# Changing a minibinder's interface with a Cryptobacterium curtum protein

The starting design is a 75-residue minibinder that rests its third and fourth helices against a helical surface of its target, a predicted nucleic-acid-binding protein from Cryptobacterium curtum implicated in transcription termination. All structures and binding changes here come from a computational model, not from measurement.

Starting design: MSLIEFLKNYKSLSEEEILEALREQVREARKSGSKRSLRRELISVMEEMVKEAENFEEFMKFAFAIYRVLEELSQ

Target: MMNAAATTRRSHEPPLRTRRCMTCSSKREKADLFRVVRHADGTVAFDPTGRAPGRGAYVCSPACLEEACRKGLMGRALKTRVDNRAAQQIVADMLREHERRAGID

Modelled complex:
Amino acid sequence: MMNAAATTRRSHEPPLRTRRCMTCSSKREKADLFRVVRHADGTVAFDPTGRAPGRGAYVCSPACLEEACRKGLMGRALKTRVDNRAAQQIVADMLREHERRAGID
Amino acid sequence: MSLIEFLKNYKSLSEEEILEALREQVREARKSGSKRSLRRELISVMEEMVKEAENFEEFMKFAFAIYRVLEELSQ
């Protein structure tokens, strides 16, 4: 009795590396989003590399970041209070990165 | 007066006055071909305002005006 070998291919696509914008819920590749991170010590900051350890939340654009600030969405998404000084620094850092990406294009 | 010096007086300006002033800088940058220099200056202004803004609403008044103008420069 010969078993016709069904070649079992592992059909794993890599997990999609997509996230939703915290403001508009648009789903995009992480590389096309801007990440804010809560570090283990509880601090919240912009993450320009996208690889900082900690809980992340994402926005797709400066307009979505503006709405997130007005509605307190960063604190909701990161499950922590985001004080005003941290929010101000995140806005400035994201603007720098947004312009860096636009200048490359 | 440099853009940074102008914006150090931003506490007396309305959001509309801030946008109008920034748009004048855009018009001058388009004429002189200095859009890249203006982009860099706007980022520098944002960083200075993080250090000097007294409250969140004051900072946000400028931050999102700067975002709107940078978007206009891309066009």

On binder helix 3, Arg39 and Glu47 form salt bridges with target Glu99 and Arg96, while Ile43 and Met46 meet target Leu95. On helix 4, Phe56 and Phe59 lie against target Gln88, and Phe59, Met60, Phe64 and Tyr67 gather around target Val91.

## V50A

Binder Val50, in helix 3, touches target Gln89 and makes a backbone hydrogen bond to Arg85. Is predicted binding increased, decreased or unchanged by V50A?

It is increased, and this mutant becomes the current lead. Ala50 keeps the bond and settles against target Gln88. New backbone hydrogen bonds link binder Ala50 and Ala53 to target Gln88, and binder Lys51 to target Arg85. The smaller side chain probably lets the helix end approach more closely.

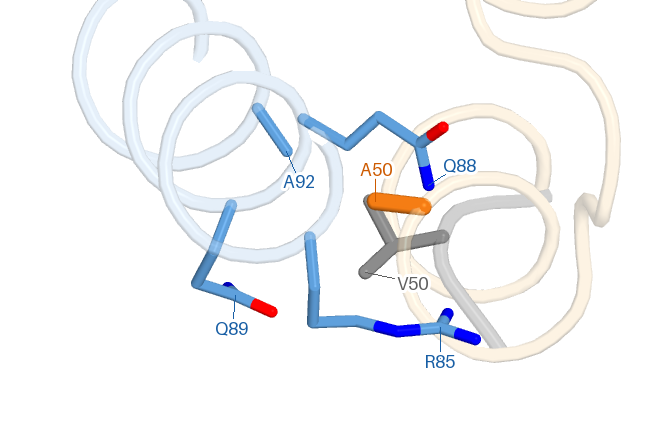
V50A beside target Arg85, Gln88 and Gln89, with the old side chain gray, the new one orange and target residues blue. Each close-up shows one of several predicted models, with close polar atoms joined by dashes; only those that persist from model to model count as bonds in the text.

## F56A, F59Q and S74T

In binder helix 4, Phe56 covers target Cys69, Asn84, Ala87 and Gln88, Phe59 meets target Gln88 and Val91, and Ser74 grazes target Ile104. Is this mutant predicted to bind at least as well as the current lead?

No, it falls far short. Ala56 hardly reaches the target, Gln59 loses target Val91, and Thr74 has no lasting contact. Losing both aromatic rings is the likely cause, though their effects cannot be separated.

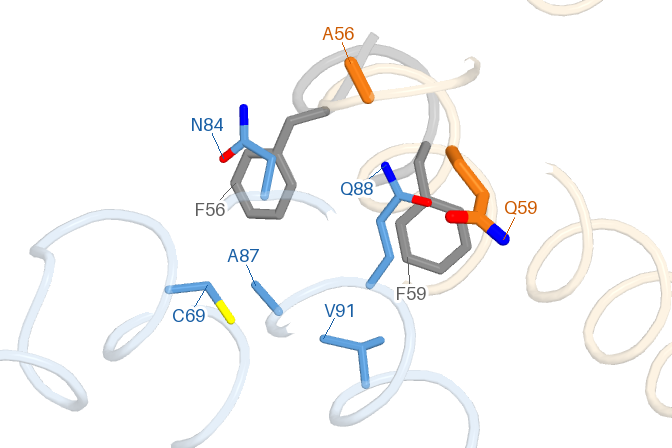
F56A and F59Q with target Cys69, Asn84, Ala87, Gln88 and Val91.

## R40M and Y67R

Binder Arg40, in helix 3, brushes target Asp105, while Tyr67, in helix 4, rests on target Pro62 and Leu95. What affinity change is expected from R40M with Y67R?

An increase is expected, and both changes are kept. Met40 makes no stable contact, but Arg67 lies along target Pro62, Ala63 and Glu66, forming a salt bridge with the glutamate. That charge pairing plausibly helps, although neither change is tested alone.

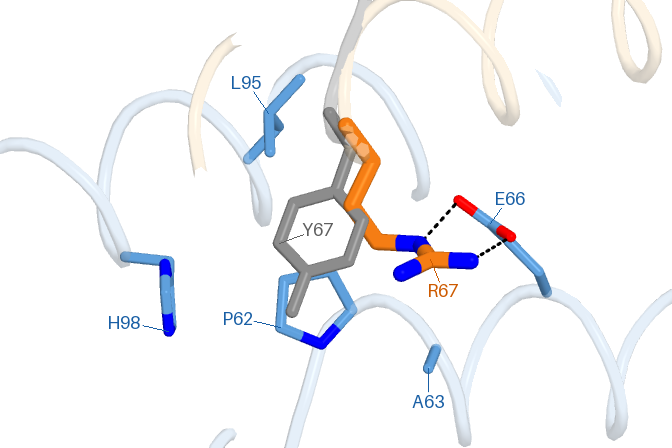
Y67R with target Pro62, Ala63, Glu66 and Leu95.

## I43K, E47L and N55D

Binder Ile43 contacts target Arg96 and Glu99, binder Glu47 pairs with that arginine, and loop residue Asn55 skims target Gln88. Do these changes raise, lower or preserve modelled binding?

They lower it sharply. Lys43 forms salt bridges with target Glu99 and Asp105, but binder Arg39 loses its own, Leu47 disengages, and Asp55 stays peripheral. Lysine may simply compete with Arg39, so new salt bridges need not mean a net gain.

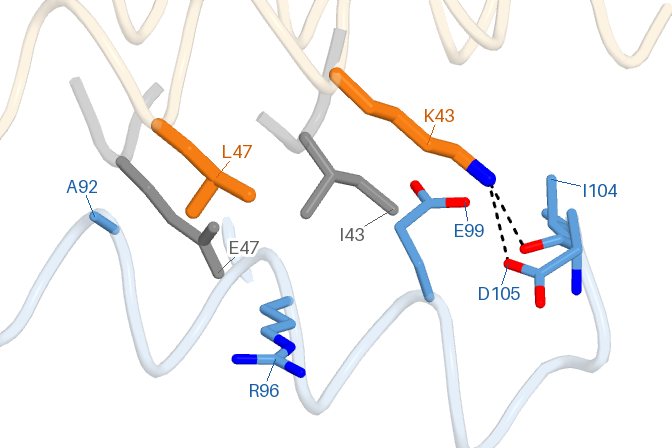
I43K and E47L with target Arg96, Glu99 and Asp105.

## F56Y

Binder Phe56 sits against target Cys69, Asn84, Ala87 and Gln88. With a hydroxyl added by F56Y, does predicted binding at least equal the current lead's?

Yes, it roughly matches it, though the change is not kept. Tyr56 retains target Asn84 and Gln88, while binder Met60 shifts onto target Ala87 and Gln88. Either ring seems to serve here.

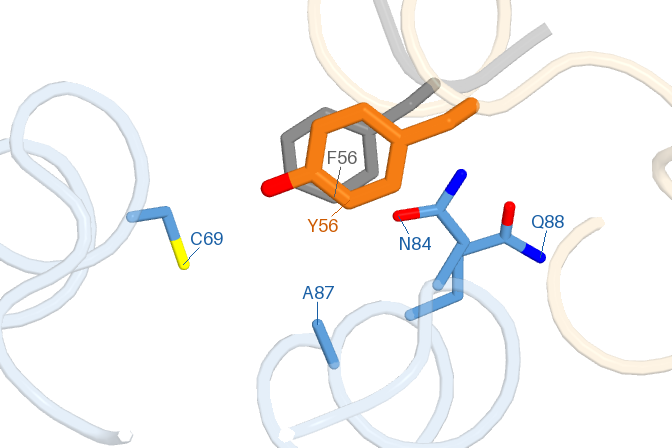
F56Y with target Cys69, Asn84, Ala87 and Gln88.

## I43Y, E47Y and A63F

Binder Ile43 and Glu47 both contact target Arg96, and Ala63, in helix 4, just reaches target Glu66 and Val91. How is affinity expected to change when all three become aromatic?

A large decrease is predicted. Tyr43 keeps the same partners, Tyr47 trades its salt bridge for target Ala92 and a hydrogen bond to Asp93, and Phe63 meets target Val91 and Leu95. The contacts do not clearly explain the drop, but the combined bulk may spoil the fit.

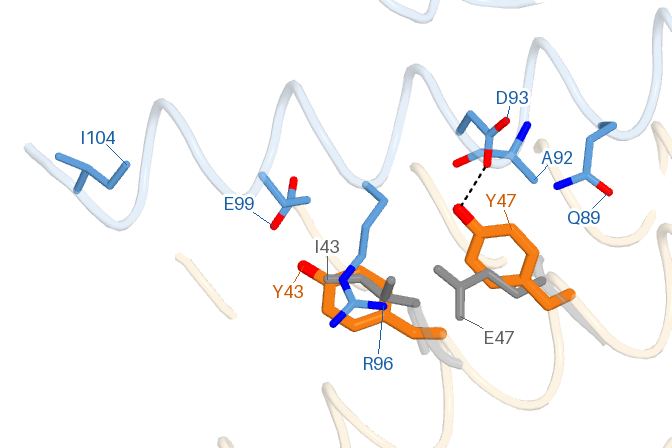
E47Y and I43Y with target Ala92, Asp93, Arg96 and Glu99.

## M60I

Binder Met60, in helix 4, leans on target Glu66 in the current lead. Is computed binding stronger, weaker or unchanged with M60I?

It is much weaker. Ile60 only grazes target Val91, although binder Phe64 gains contact with target Glu66 and Arg70. Short, branched isoleucine probably lacks methionine's reach and flexibility.

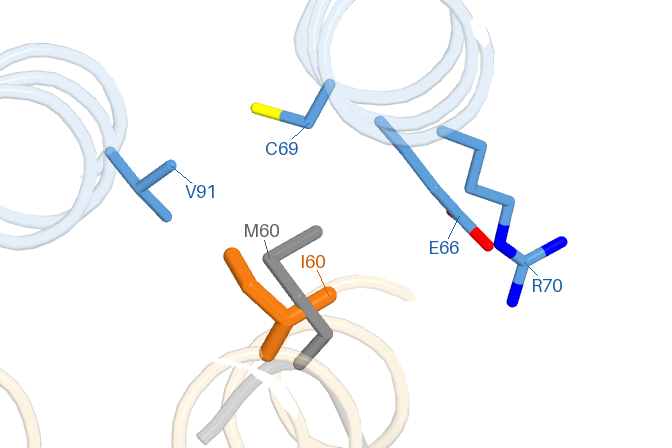
M60I with target Glu66, Arg70 and Val91.

## L13K, I43L and E47N

Binder Leu13 lies in a loop without a regular target partner. Binder Ile43 touches target Arg96 and Glu99, and Glu47 bridges to that arginine. Does this mutant reach the current lead's predicted affinity?

Yes, and surpasses it, so all three changes carry forward. Leu43 adds target Leu95, Asn47 exchanges the salt bridge for a hydrogen bond to target Gln89, and Lys13 stays unengaged. Binder Arg67 also reaches target Leu95. Better coverage of that leucine and the new polar bond may both contribute.

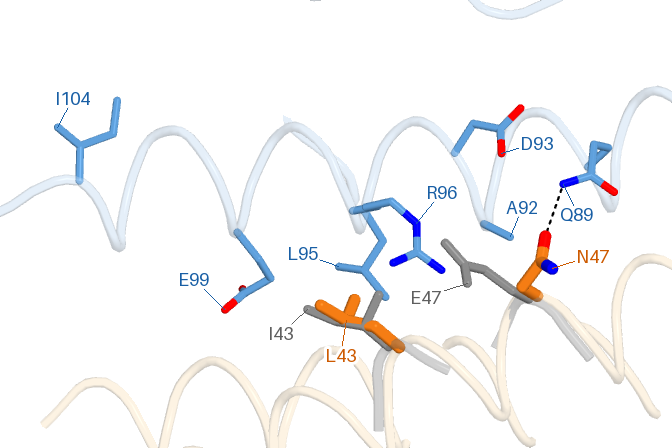
I43L and E47N with target Gln89, Leu95, Arg96 and Glu99.

## F64Y

Binder Phe64, in helix 4, now only brushes target Glu66. What is the expected affinity change for F64Y?

There is none to speak of, and phenylalanine stays. Tyr64 lightly touches target Glu66 and Arg70, suggesting that this marginal position has room for a hydroxyl but little use for it.

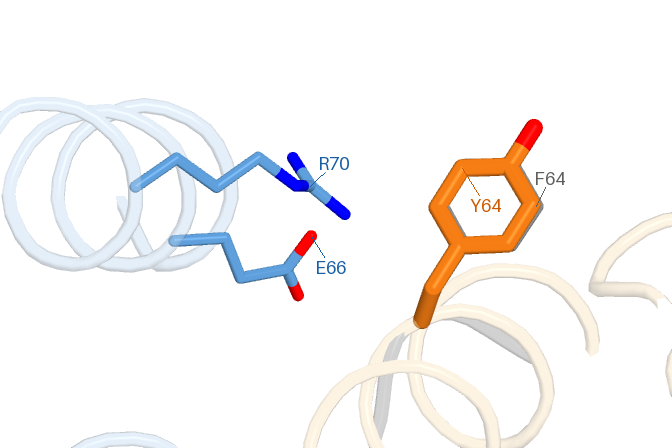
F64Y with target Glu66 and Arg70.

## K51Y, E52R and R67L

At the end of binder helix 3, Lys51 makes a backbone hydrogen bond to target Arg85, which Glu52 skims. Binder Arg67 pairs with target Glu66. Does predicted binding rise, fall or hold with these changes?

It falls steeply. Leu67 keeps target Pro62 and Leu95 but cannot form a salt bridge, Tyr51 loses the backbone bond, and Arg52 has no steady partner. Binder Arg68 picks up target Glu66, apparently without making up for the losses at both ends of the interface.

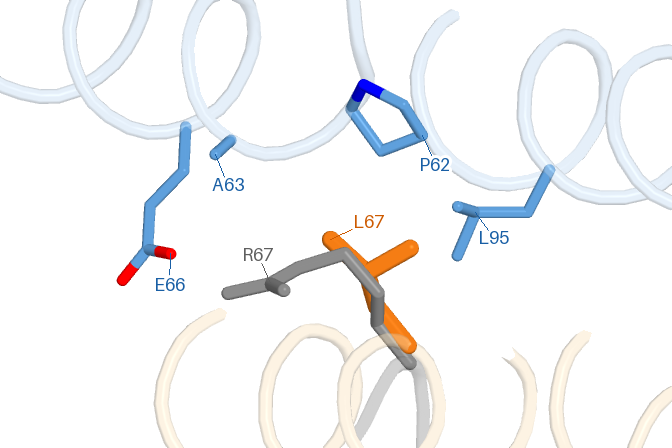
R67L with target Pro62, Ala63, Glu66 and Leu95.

## F56Y and F64Y

Binder Phe56 occupies the patch around target Cys69 and Ala87, while Phe64 grazes target Glu66. Is the double tyrosine mutant predicted to be at least as good as the current lead?

Yes, it is about level, and the lead stands. Tyr56 loses target Cys69 but keeps Asn84, Ala87 and Gln88, and Tyr64 remains marginal. As with the single changes, preserving the rings appears sufficient.

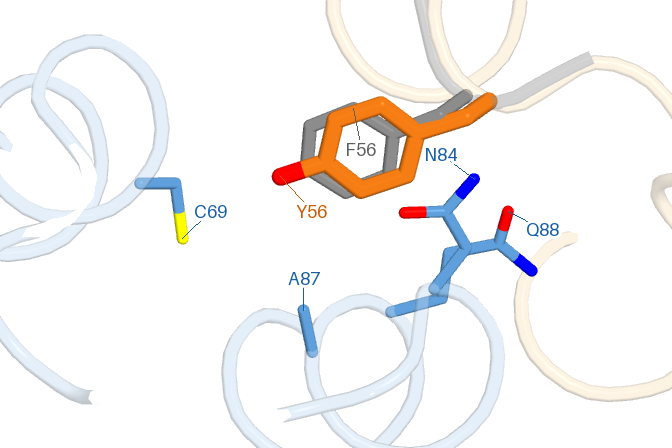
F56Y with target Cys69, Asn84, Ala87 and Gln88.

## A50V and R67Y

Binder Ala50 nestles against target Gln88 and Gln89, and Arg67 spans target Pro62, Ala63, Glu66 and Leu95. What affinity change is expected on restoring both starting residues?

A large decrease is expected. Tyr67 loses target Ala63 and the Glu66 salt bridge. Val50 keeps its contacts, but hydrogen bonds from binder Asn47 to target Gln89, and from binder Lys51 and Ala53 to target Arg85, disappear. Both reversals probably cost something, consistent with the earlier gains.

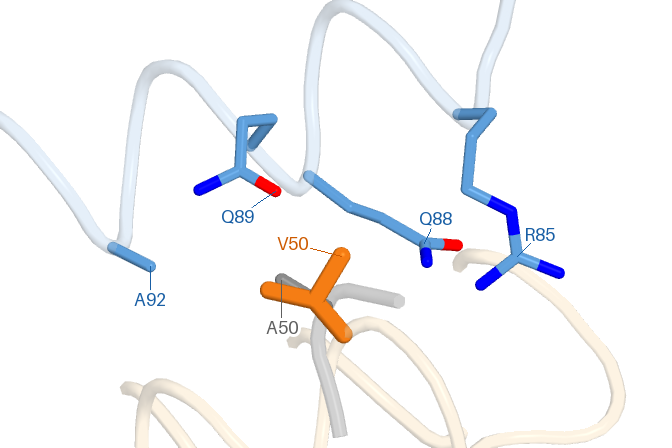
A50V with target Arg85, Gln88 and Gln89.

## E15D, A53G and L70F

Binder Glu15, in helix 2, pairs with target Arg70. Loop residue Ala53 makes backbone hydrogen bonds to target Arg85 and Gln88, and Leu70, in helix 4, contacts target Leu95 and Glu99. Is this mutant's modelled binding increased, decreased or unchanged?

It is greatly decreased. Asp15 loses the salt bridge, binder Gly53 and Ala50 lose their backbone bonds, and Phe70 keeps the same partners. Aspartate may be too short and glycine too flexible, but no change is isolated.

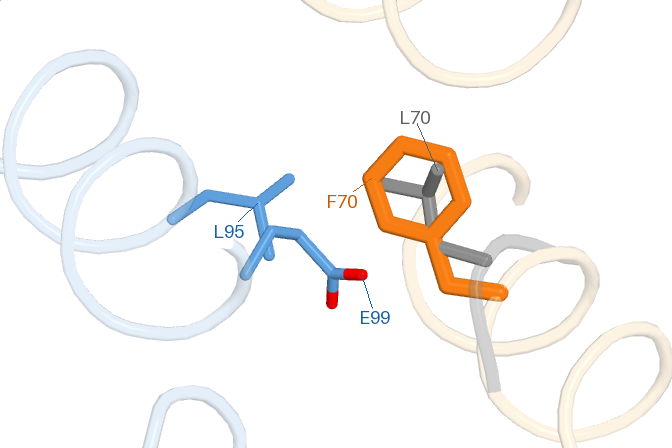
L70F with target Leu95 and Glu99.

## E52V and A63P

Binder Glu52 lightly touches target Arg85, as binder Ala63 does target Glu66 and Val91. Does this mutant clear the bar of the current lead's predicted binding?

No, it falls short. Val52 loses touch, Pro63 presses on target Glu66 and Val91, and binder Arg67 no longer lies against that glutamate. Proline lacks a backbone amide hydrogen and may distort helix 4.

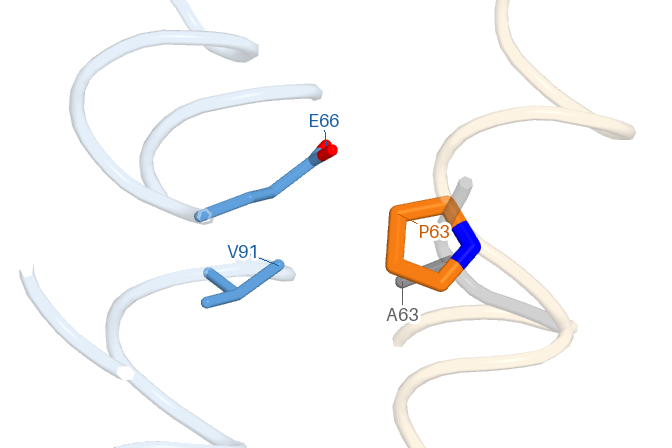
A63P with target Glu66 and Val91.

## M46A

Binder Met46, in helix 3, rests on target Ala92. How is M46A expected to change affinity?

Hardly at all, and methionine is retained. Ala46 only skims target Ala92 and Leu95, and binder Leu70 loses that leucine. The long side chain apparently contributes little despite sitting in the interface.

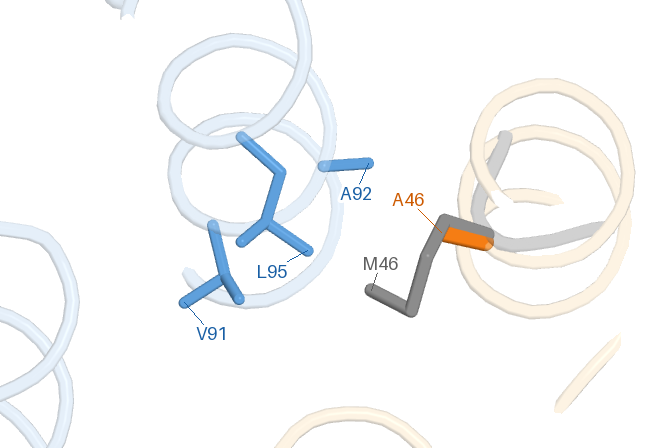
M46A with target Val91, Ala92 and Leu95.

## S44G and F59Q

Binder Ser44, in helix 3, has no consistent target contact, whereas Phe59 lies on target Gln88 and Val91. Do these changes strengthen, weaken or preserve predicted binding?

They weaken it greatly. The binder cannot be placed reliably, so its new contacts are unknown. Glycine may destabilize the helix, and glutamine removes a hydrophobic ring. Both mutants containing F59Q fare badly, which implicates it without isolating it.

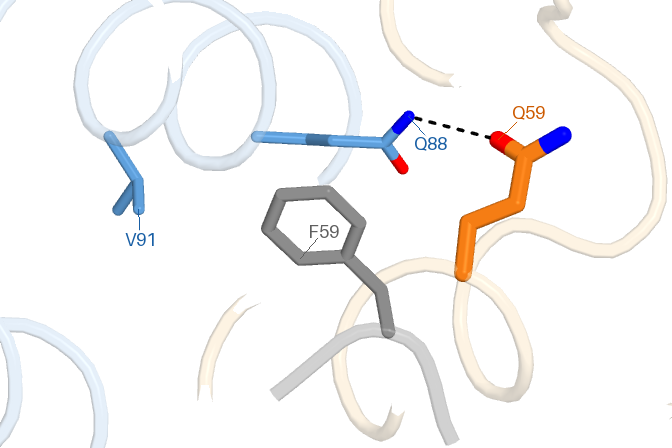
F59Q with target Gln88 and Val91.

## A53V and S74A

Binder Ala53 has backbone hydrogen bonds to target Arg85 and Gln88, and Ser74 now brushes target Glu99. Is this mutant expected to bind no worse than the current lead?

Yes, it about matches the lead without replacing it. Val53 keeps the bond to target Gln88 only, and Ala74 makes no regular contact. Unlike glycine, valine may keep the loop suitably shaped.

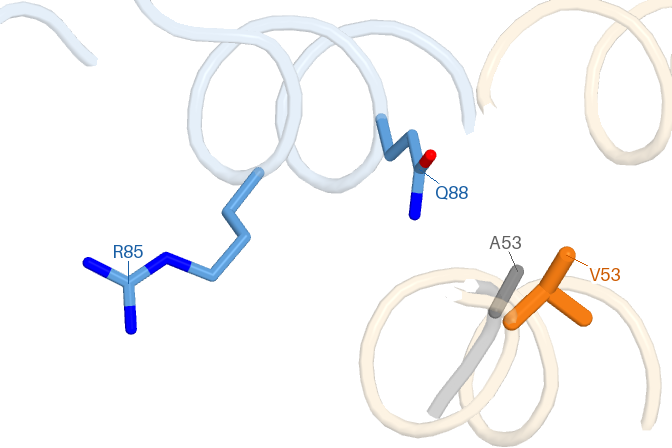
A53V with target Arg85 and Gln88.

## E15L and R39A

Binder Glu15 and Arg39 form salt bridges with target Arg70 and Glu99, respectively. What affinity change is expected from E15L with R39A?

A decrease is predicted. Neither new residue engages the target steadily, suggesting that at least one of these charge pairs is useful.

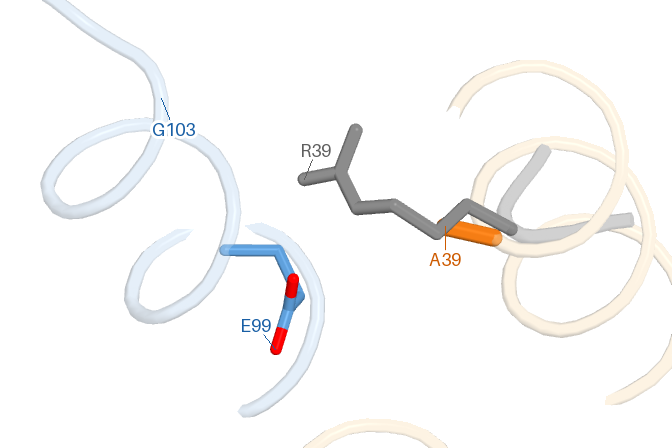
R39A with target Glu99 and Gly103.

## What this target wants from a binder

The best design combines L13K, R40M, I43L, E47N, V50A and Y67R. It has a confidently modelled interface and is predicted to bind far better than the start.

Final design: MSLIEFLKNYKSKSEEEILEALREQVREARKSGSKRSLRMELLSVMNEMAKEAENFEEFMKFAFAIRRVLEELSQ

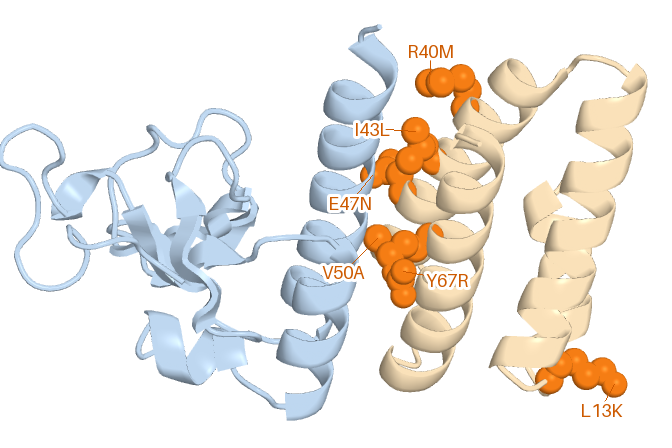
The final complex, with the target pale blue, the binder pale orange and side chains that differ from the start as orange spheres.

On binder helix 3, the predictions favor a small alanine at 50, which seems to let the nearby backbone bond to target Arg85 and Gln88. They also favor leucine at 43 against target Leu95 together with asparagine at 47 beside target Gln89.

On helix 4, they favor aromatic rings at 56 and 59 around target Gln88, flexible methionine at 60, and arginine at 67 opposite target Glu66. Binder Glu15 and Arg39 appear worth keeping as partners for target Arg70 and Glu99. Of these preferences, only alanine at 50 and methionine at 60 rest on single changes that shift predicted binding.

The binder tolerates alanine at 46, valine at 53 and tyrosine at 56 or 64. The predictions disfavor isoleucine at 60, along with combinations that strip the aromatic rings, remove the retained salt bridges, crowd positions 43, 47 and 63, or introduce glycine or proline in and between the binding helices.